Designing a minibinder for a DUF4404 domain-containing protein

The target is a DUF4404 domain-containing protein from Chlorobiaceae, and the sequence used here may represent just one domain of it.

Target sequence: MEKQKLQELLEELHKELEQTSAVDESTTERLEALKADIGRFVKNEASLEECDEGFQENLRDAVSDFEVQHPKLSMAIQYVLDNLARMGF

The site is a mostly helical stretch of the target, from Val63 to Arg86. It combines the nonpolar surfaces of Pro71, Met75 and Tyr79 with the charges of Glu67, Lys72, Asp82 and Arg86. A 90-residue minibinder meets it mainly through its second and third helices.

Starting binder: SPFHNLRPLSLEDPAEGRSSFLEAAARRSGEEREALERAARYVGAYAEYGRDDPSFLRLMLEYLTFLEEEGFIRAEKAREAVESLARRAQ

Modelled complex:
């Protein structure tokens, strides 16, 4: 089921974010902000209906931001985005 | 099937794996081209940096499978080659 898969991907992305670190403050702040945002879905503090355009824009920015230095993370984010597109978001 | 025209990938050379998806992308446009270009970057990153990380391989295979199943790309010969290489490395 598409909602169940998206939830699983958000949980996997959150786990990847927890294991990702950066040497510079700017990237660390971006990682922490994204981790908090994704964490809301993992902790059941937000519903999947809250994956609005603003959330998606943040994810698209993150794909670009992490593509070079954190390609596994960037791929995990892109996978979430493409699943959101499949669901009609 | 466009998958039959994709030459087998060797991920022992990162440039070769990436090049196979880029060659496929060059014959496409729009969303399919963009998805193939992304796939090229991720396969290249796996081949260069991710070979020792089973979770990287698993994620990449899941993502490539998803792209093919949803019609974003039609180049799954690269996925088959990556799976074969990963099984031999185990």
């Amino acid at each position: 089921m598409e909602k169940q898969k998206l939830q699983e991907l958000l949980e996997e992305l959150h786990k990847e974010l927890e294991q990702t670190s950066a040497v510079d403050e700017s990237t660390t702040e971006r990682l922490e902000a994204l981790k908090a945002d994704i964490g809301r879905f993992v902790k059941n503090e937000a519903s999947l209906e809250e994956c609005d355009e603003g959330f998606q824009e943040n994810l698209r920015d993150a794909v670009s931001d992490f593509e070079v230095q954190h390609p596994k993370l960037s791929m995990a984010i892109q996978y979430v985005l493409d699943n959101l597109a499949r669901m009609g978001f | 099937s466009p998958f039959h025209n994709l030459r087998p990938l060797s991920l022992e050379d990162p440039a070769e794996g990436r090049s196979s998806f880029l060659e496929a992308a060059a014959r496409r446009s729009g969303e399919e081209r963009e998805a193939l270009e992304r796939a090229a970057r991720y396969v290249g990153a796996y081949a260069e940096y991710g070979r020792d990380d089973p979770s990287f391989l698993r994620l990449m295979l899941e993502y490539l499978t998803f792209l093919e199943e949803e019609g974003f790309i039609r180049a799954e010969k690269a996925r088959e080659a990556v799976e074969s290489l990963a099984r031999r490395a185990q």

Every structure and binding change described here is predicted by computer, and none is measured. Each candidate edits the current lead, which is initially the starting binder, and is compared with it. Edited residues always belong to the binder.

What happens with glutamate in place of Tyr49 and leucine in place of Met60?

Result: The candidate is predicted to bind better and becomes the current lead. Tyr49, on helix 2, has no steady contact, whereas glutamate packs against target Pro71. On helix 3, leucine keeps methionine's contact with target Met75 and may suit this nonpolar spot because it is less flexible. Binder Glu62 also gains a salt bridge to target Lys5, while binder Arg38 loses one to target Asp82. Neither edit can be credited alone.

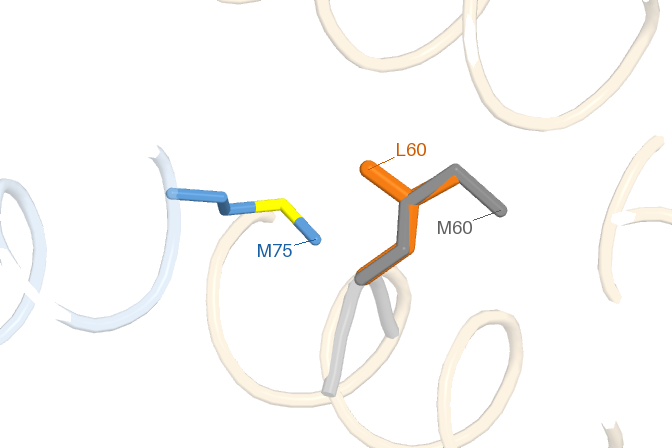
Leucine in place of Met60 beside target Met75, with the old side chain in gray, the new one in orange and the target's residues in blue. Each close-up shows one of several predicted models, with close polar atoms joined by dashes; a bond that most other predictions lack is treated as absent in the text.

How does the binder fare with phenylalanine in place of Leu67 and tyrosine in place of Phe72?

Result: It comes out behind in the prediction. Leu67 on helix 3 grazes target Asp82, and Phe72 in the following loop packs against it. Neither replacement keeps a steady target contact, so the extra bulk and added hydroxyl may fit this corner poorly.

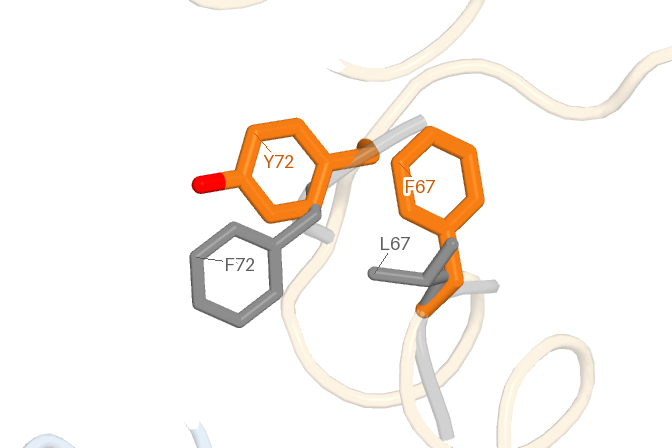
Phenylalanine in place of Leu67 and tyrosine in place of Phe72, with the old binder laid onto the new pose and no target residue near enough to draw.

What about phenylalanine in place of Tyr42 and tryptophan in place of Phe56?

Result: The pair is predicted to destabilize the complex. Without its hydroxyl, the ring at 42 on helix 2 still packs on target Ser74, Met75 and Gln78. The larger ring at 56 on helix 3 keeps target Lys72 but trades Met75 for Pro71. Binder Tyr63 also loses target Met75, so poorer packing around that methionine is a plausible cause.

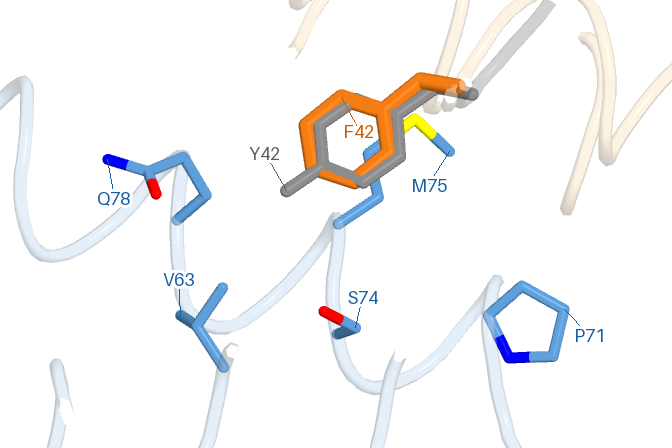
Phenylalanine in place of Tyr42, with target Ser74, Met75 and Gln78 among its neighbors.

What comes of alanine in place of Arg41 and tyrosine in place of Glu62?

Result: This candidate is predicted to bind far worse. Arg41 on helix 2 packs against target Glu67 and forms a salt bridge with it, while alanine hardly reaches it. On helix 3, tyrosine still packs on target Tyr79 but gives up Glu62's hydrogen bond to that residue and its salt bridge to target Lys5. Removing charge pairs from both helices probably hurts, though their shares cannot be separated.

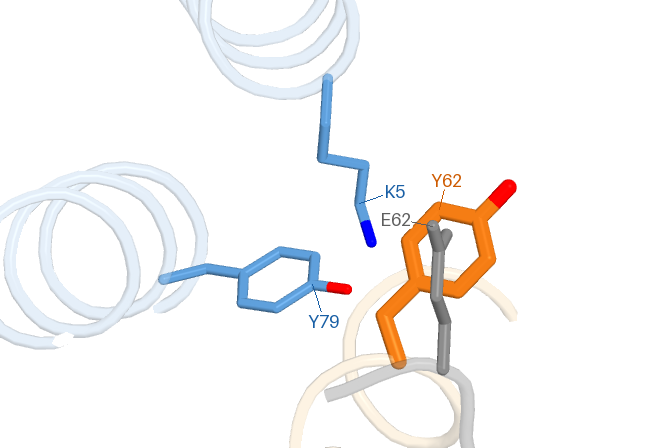
Tyrosine in place of Glu62, shown with target Lys5 and Tyr79.

How does the complex respond to valine in place of Tyr42 and glutamate in place of Tyr63?

Result: The candidate falls far behind in the prediction. In the current lead both tyrosines pack on target Met75, and Tyr63 on helix 3 also packs on target Tyr79 and hydrogen-bonds to Asp82. The edited binder has no reliable predicted placement, so its contacts are unknown. Valine probably covers too little surface, and glutamate would bring a negative charge near target Asp82.

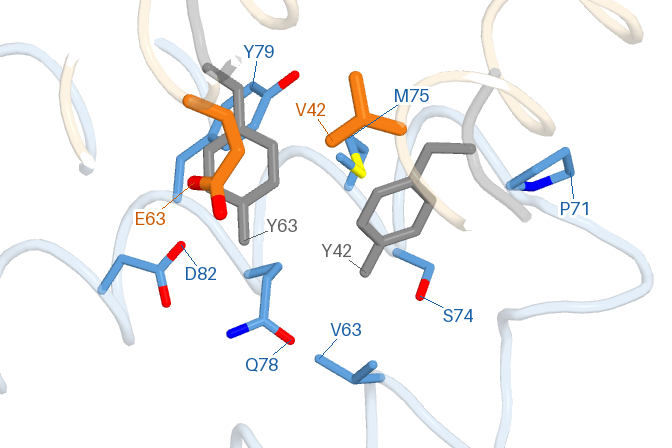
Valine in place of Tyr42 and glutamate in place of Tyr63, with target Met75, Gln78, Tyr79 and Asp82 among the residues drawn.

What is the effect of tryptophan in place of Phe66 and phenylalanine in place of Glu70?

Result: Predicted binding is worse. Both sit on helix 3. Tryptophan keeps Phe66's packing on target Tyr79, Asp82, Asn83 and Arg86, and adds a hydrogen bond to Asn83. Phenylalanine at 70 still lies against target Arg86 but cannot form glutamate's salt bridge, a loss that may outweigh the new bond.

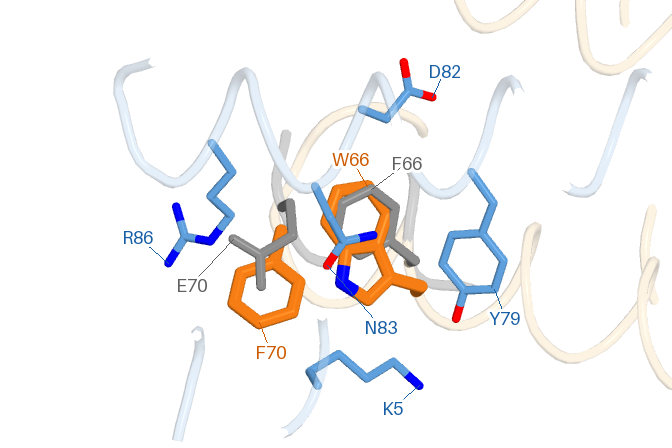
Tryptophan in place of Phe66 and phenylalanine in place of Glu70, near target Tyr79, Asp82, Asn83 and Arg86.

What does arginine in place of Tyr63 do?

Result: This single edit is predicted to destabilize the complex greatly. Arginine forms a salt bridge with target Asp82 and packs on Gln78, but abandons the tyrosine's packing on target Met75 and Tyr79. Binder Phe66 loses target Tyr79 too. A charge pair apparently cannot make up for a broad ring covering this nonpolar patch.

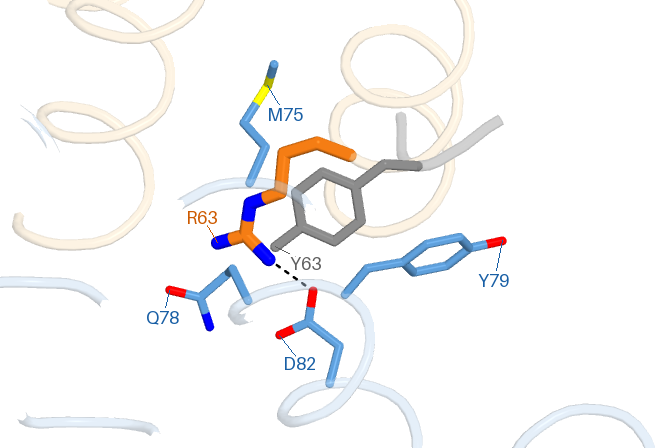
Arginine in place of Tyr63, with target Met75, Gln78, Tyr79 and Asp82.

Where do histidine in place of Ala45 and isoleucine in place of Leu59 leave the design?

Result: They leave it behind in the prediction. Histidine on helix 2 keeps alanine's contact with target Pro71 and adds packing and a hydrogen bond to target Glu67. Isoleucine on helix 3 keeps target Met75 but exchanges Ala76 and Tyr79 for Glu16 and Lys72. Branching closer to the backbone may fit this spot less well, although histidine could also be responsible.

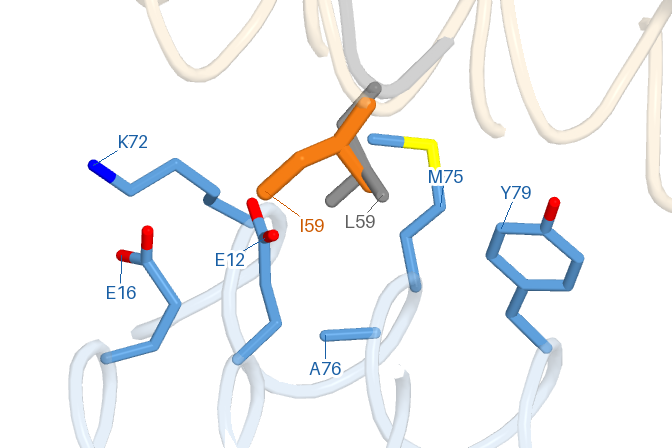
Isoleucine in place of Leu59, with target Glu16, Lys72, Met75, Ala76 and Tyr79 among its surroundings.

What follows from glycine in place of Arg38 and aspartate in place of Glu49?

Result: The binder is predicted to bind worse. Both edits shorten side chains on helix 2. Glycine loses arginine's packing on target Gln78, and aspartate only brushes target Pro71, against which glutamate packs. Lost reach is a likely explanation, and glycine may also loosen the helix.

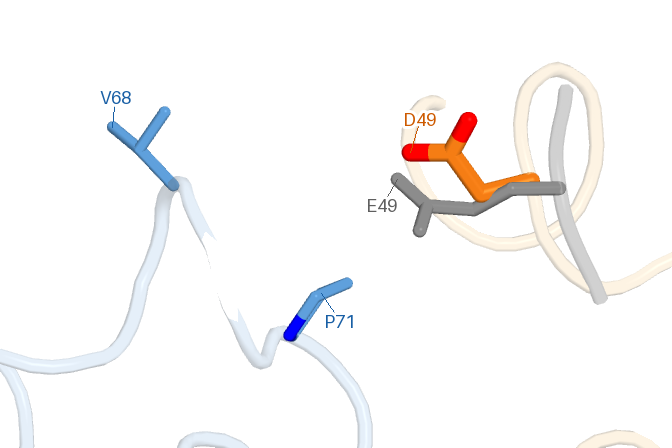
Aspartate in place of Glu49, near target Val68 and Pro71.

How does leucine in place of Arg38 compare?

Result: The edit is predicted to destabilize the complex. Leucine packs on target Gln78 as arginine does, but binder Arg41 loses its packing on target Glu67, and binder Phe72 loses target Asp82. With glycine also part of a losing candidate, this position seems to prefer a long, polar side chain.

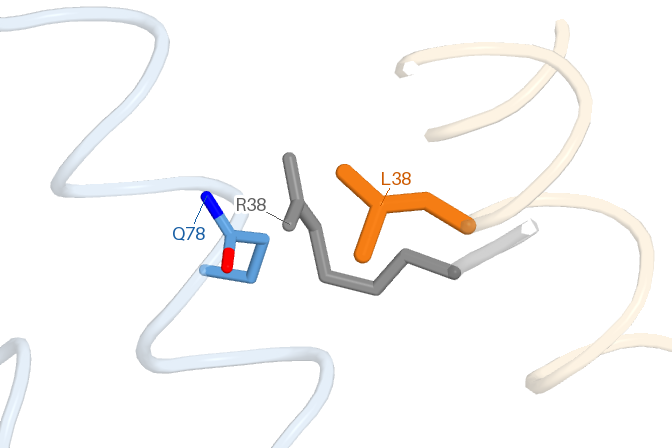
Leucine in place of Arg38, beside target Gln78.

What happens with tyrosine in place of Phe56 and aspartate in place of Glu70?

Result: In the prediction, this pair comes out behind. Tyrosine preserves the packing on target Lys72 and Met75. Aspartate keeps the salt bridge to target Arg86 but no longer packs against it, perhaps because it is shorter. Binder Glu49 also loses contact with target Pro71.

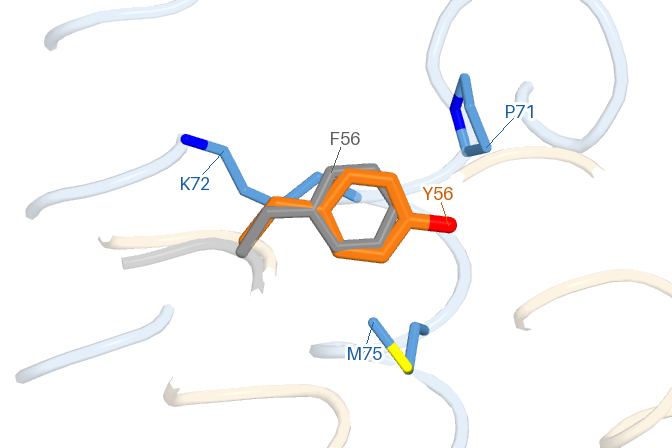
Tyrosine in place of Phe56, with target Pro71, Lys72 and Met75.

What about serine in place of Ala75 and proline in place of Glu76?

Result: These edits are predicted to stabilize the complex, and both pass into the current lead. Neither binder position, 75 in a loop or 76 on helix 4, has a steady target contact before or after. Elsewhere, binder Arg38 regains its salt bridge to target Asp82, while binder Glu62 loses its bridge to target Lys5. The contacts do not explain the gain, though serine followed by proline can help start a helix.

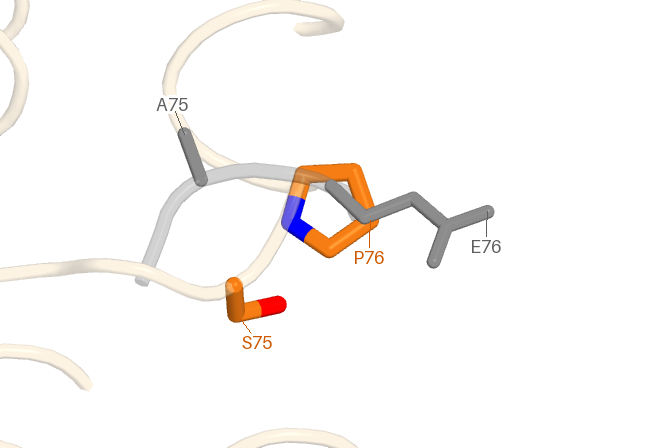
Serine in place of Ala75 and proline in place of Glu76, with no target residue close enough to draw.

What is the effect of threonine in place of Ala35?

Result: The candidate comes out ahead in the prediction and becomes the current lead. Neither side chain at this helix 2 position touches the target steadily. Nearby, binder Arg38 swaps its salt bridge to target Asp82 for a hydrogen bond to target Gln78, and binder Tyr63 adds packing on target Asp82. The benefit is presumably indirect, perhaps from a small shift in how the helices sit.

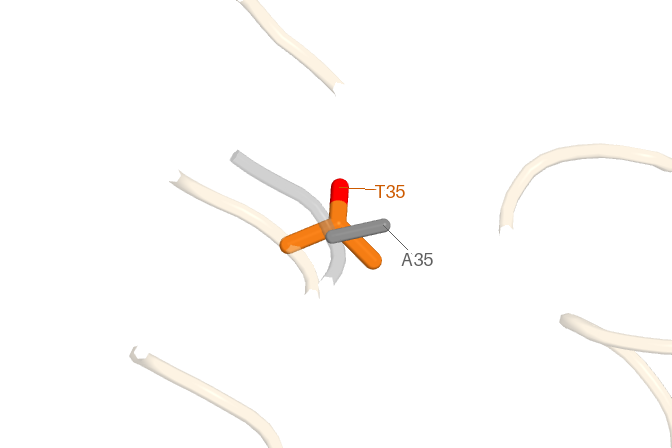
Threonine in place of Ala35, with no target residue within drawing range.

How does the binder fare with alanine in place of Glu62 and lysine in place of Glu70?

Result: It is predicted to bind worse. Glu62 now only skims target Tyr79, whereas alanine packs on it and makes a backbone hydrogen bond. Lysine still packs on target Arg86, but replaces a salt bridge with a pairing of positive charges. That reversal is the likelier cause.

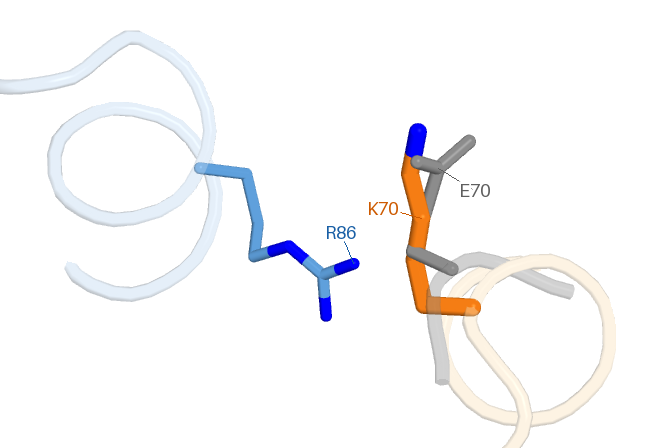
Lysine in place of Glu70, beside target Arg86.

What does tyrosine in place of Phe56 do on its own?

Result: Predicted binding is essentially unchanged, and the current lead stays. Either ring packs on target Lys72 and Met75, so the hydroxyl seems tolerated. This points to aspartate at 70 as the problem in the earlier pairing, although that was tested on a different lead.

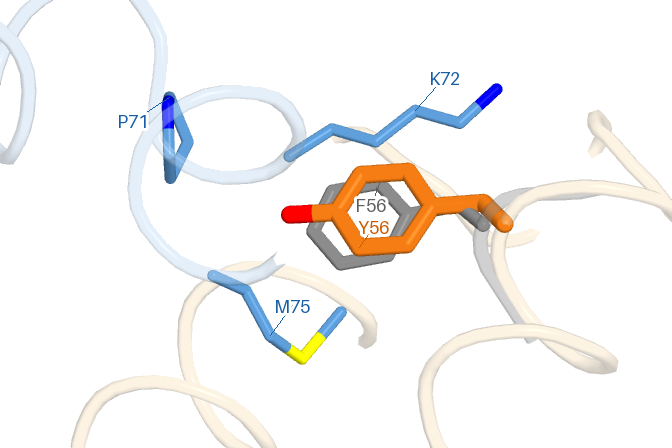
Tyrosine in place of Phe56 as a lone edit, near target Pro71, Lys72 and Met75.

What comes of tryptophan in place of Tyr63?

Result: The candidate is about level in the prediction and is not carried forward. Tryptophan keeps the packing on target Met75 and Tyr79 and the hydrogen bond to Asp82, while trading packing on Asp82 for Gln78. Unlike arginine or glutamate, it offers both a broad ring and a hydrogen-bond donor, which probably lets it stand in for tyrosine.

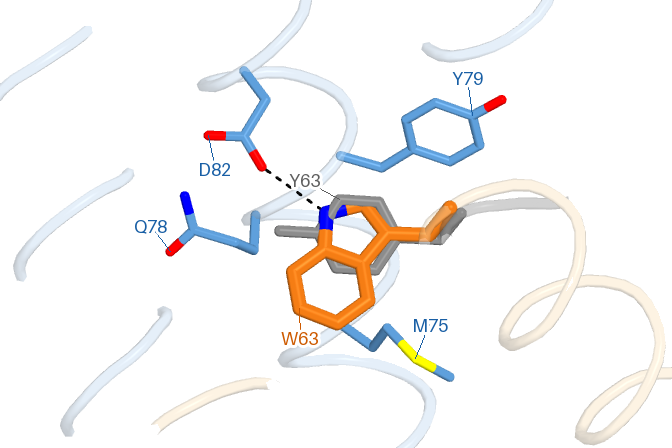
Tryptophan in place of Tyr63, with target Met75, Gln78, Tyr79 and Asp82.

How does the complex respond to phenylalanine in place of Tyr42 and arginine in place of Glu62?

Result: The edits are predicted to destabilize it. Phenylalanine again preserves the packing on target Ser74, Met75 and Gln78. Arginine packs on target Tyr79, which Glu62 scarcely touches, and forms a salt bridge with target Glu12. These contacts do not account for the decline. Both candidates with phenylalanine at 42 trail, so the hydroxyl may matter, but its removal is never tested alone.

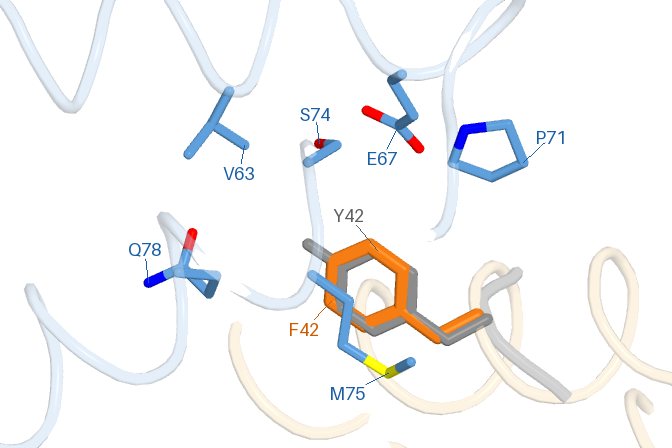
Phenylalanine in place of Tyr42, with target Glu67, Ser74, Met75 and Gln78 among the residues drawn.

What follows from arginine in place of Ser55 and tyrosine in place of Phe72?

Result: Predicted binding is worse. Ser55 on helix 3 hydrogen-bonds to target Lys72. Arginine instead forms salt bridges with target Glu12 and Glu16 and a hydrogen bond with Gln19, but brings its positive charge close to that lysine. Tyrosine at binder position 72 again loses the packing on target Asp82. Either the repulsion or the lost packing could offset the new bonds.

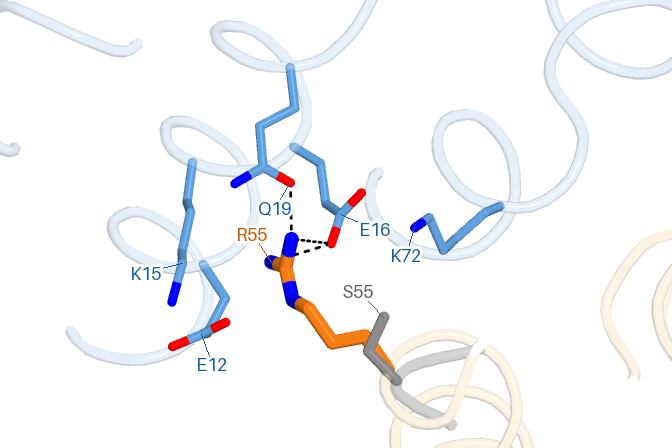
Arginine in place of Ser55, with target Glu12, Lys15, Glu16, Gln19 and Lys72.

The best design overall carries Thr35, Glu49, Leu60, Ser75 and Pro76. It is predicted to bind far better than the starting binder, and its interface is modelled with confidence.

Final binder: SPFHNLRPLSLEDPAEGRSSFLEAAARRSGEERETLERAARYVGAYAEEGRDDPSFLRLLLEYLTFLEEEGFIRSPKAREAVESLARRAQ

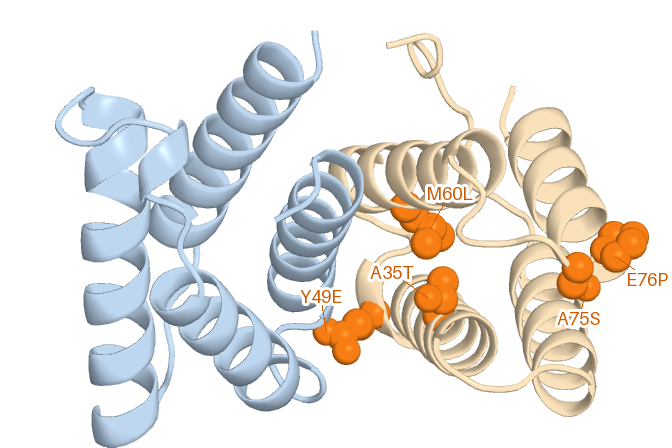
The whole final complex, with the target in pale blue, the binder in pale orange and the side chains that differ from the start as orange spheres.

The predictions favor a nonpolar center around target Met75 and Tyr79, formed by binder Tyr42, Phe56, Leu59, Leu60, Tyr63 and Phe66. Position 63 appears to need an aromatic hydrogen-bond donor, either tyrosine or tryptophan, and position 56 accepts phenylalanine or tyrosine.

Around that center, they favor binder Arg41 against target Glu67, Asp53 and Ser55 against target Lys72, and Glu70 against target Arg86. Binder Arg38 reaches target Gln78, Ala45 and Glu49 meet target Pro71, and Phe72 rests on target Asp82. Binder Thr35 and the Ser75 and Pro76 pair seem to help without steady target contact.

The predictions argue against a charged side chain at 63 and against replacing Arg38. On the weaker evidence of paired edits, they also discourage shrinking Arg41 or Tyr42, adding a hydroxyl to Phe72, and changing the length or charge of Glu70. New salt bridges or hydrogen bonds repeatedly fail to improve predicted binding when existing packing or charge pairing is lost along the way.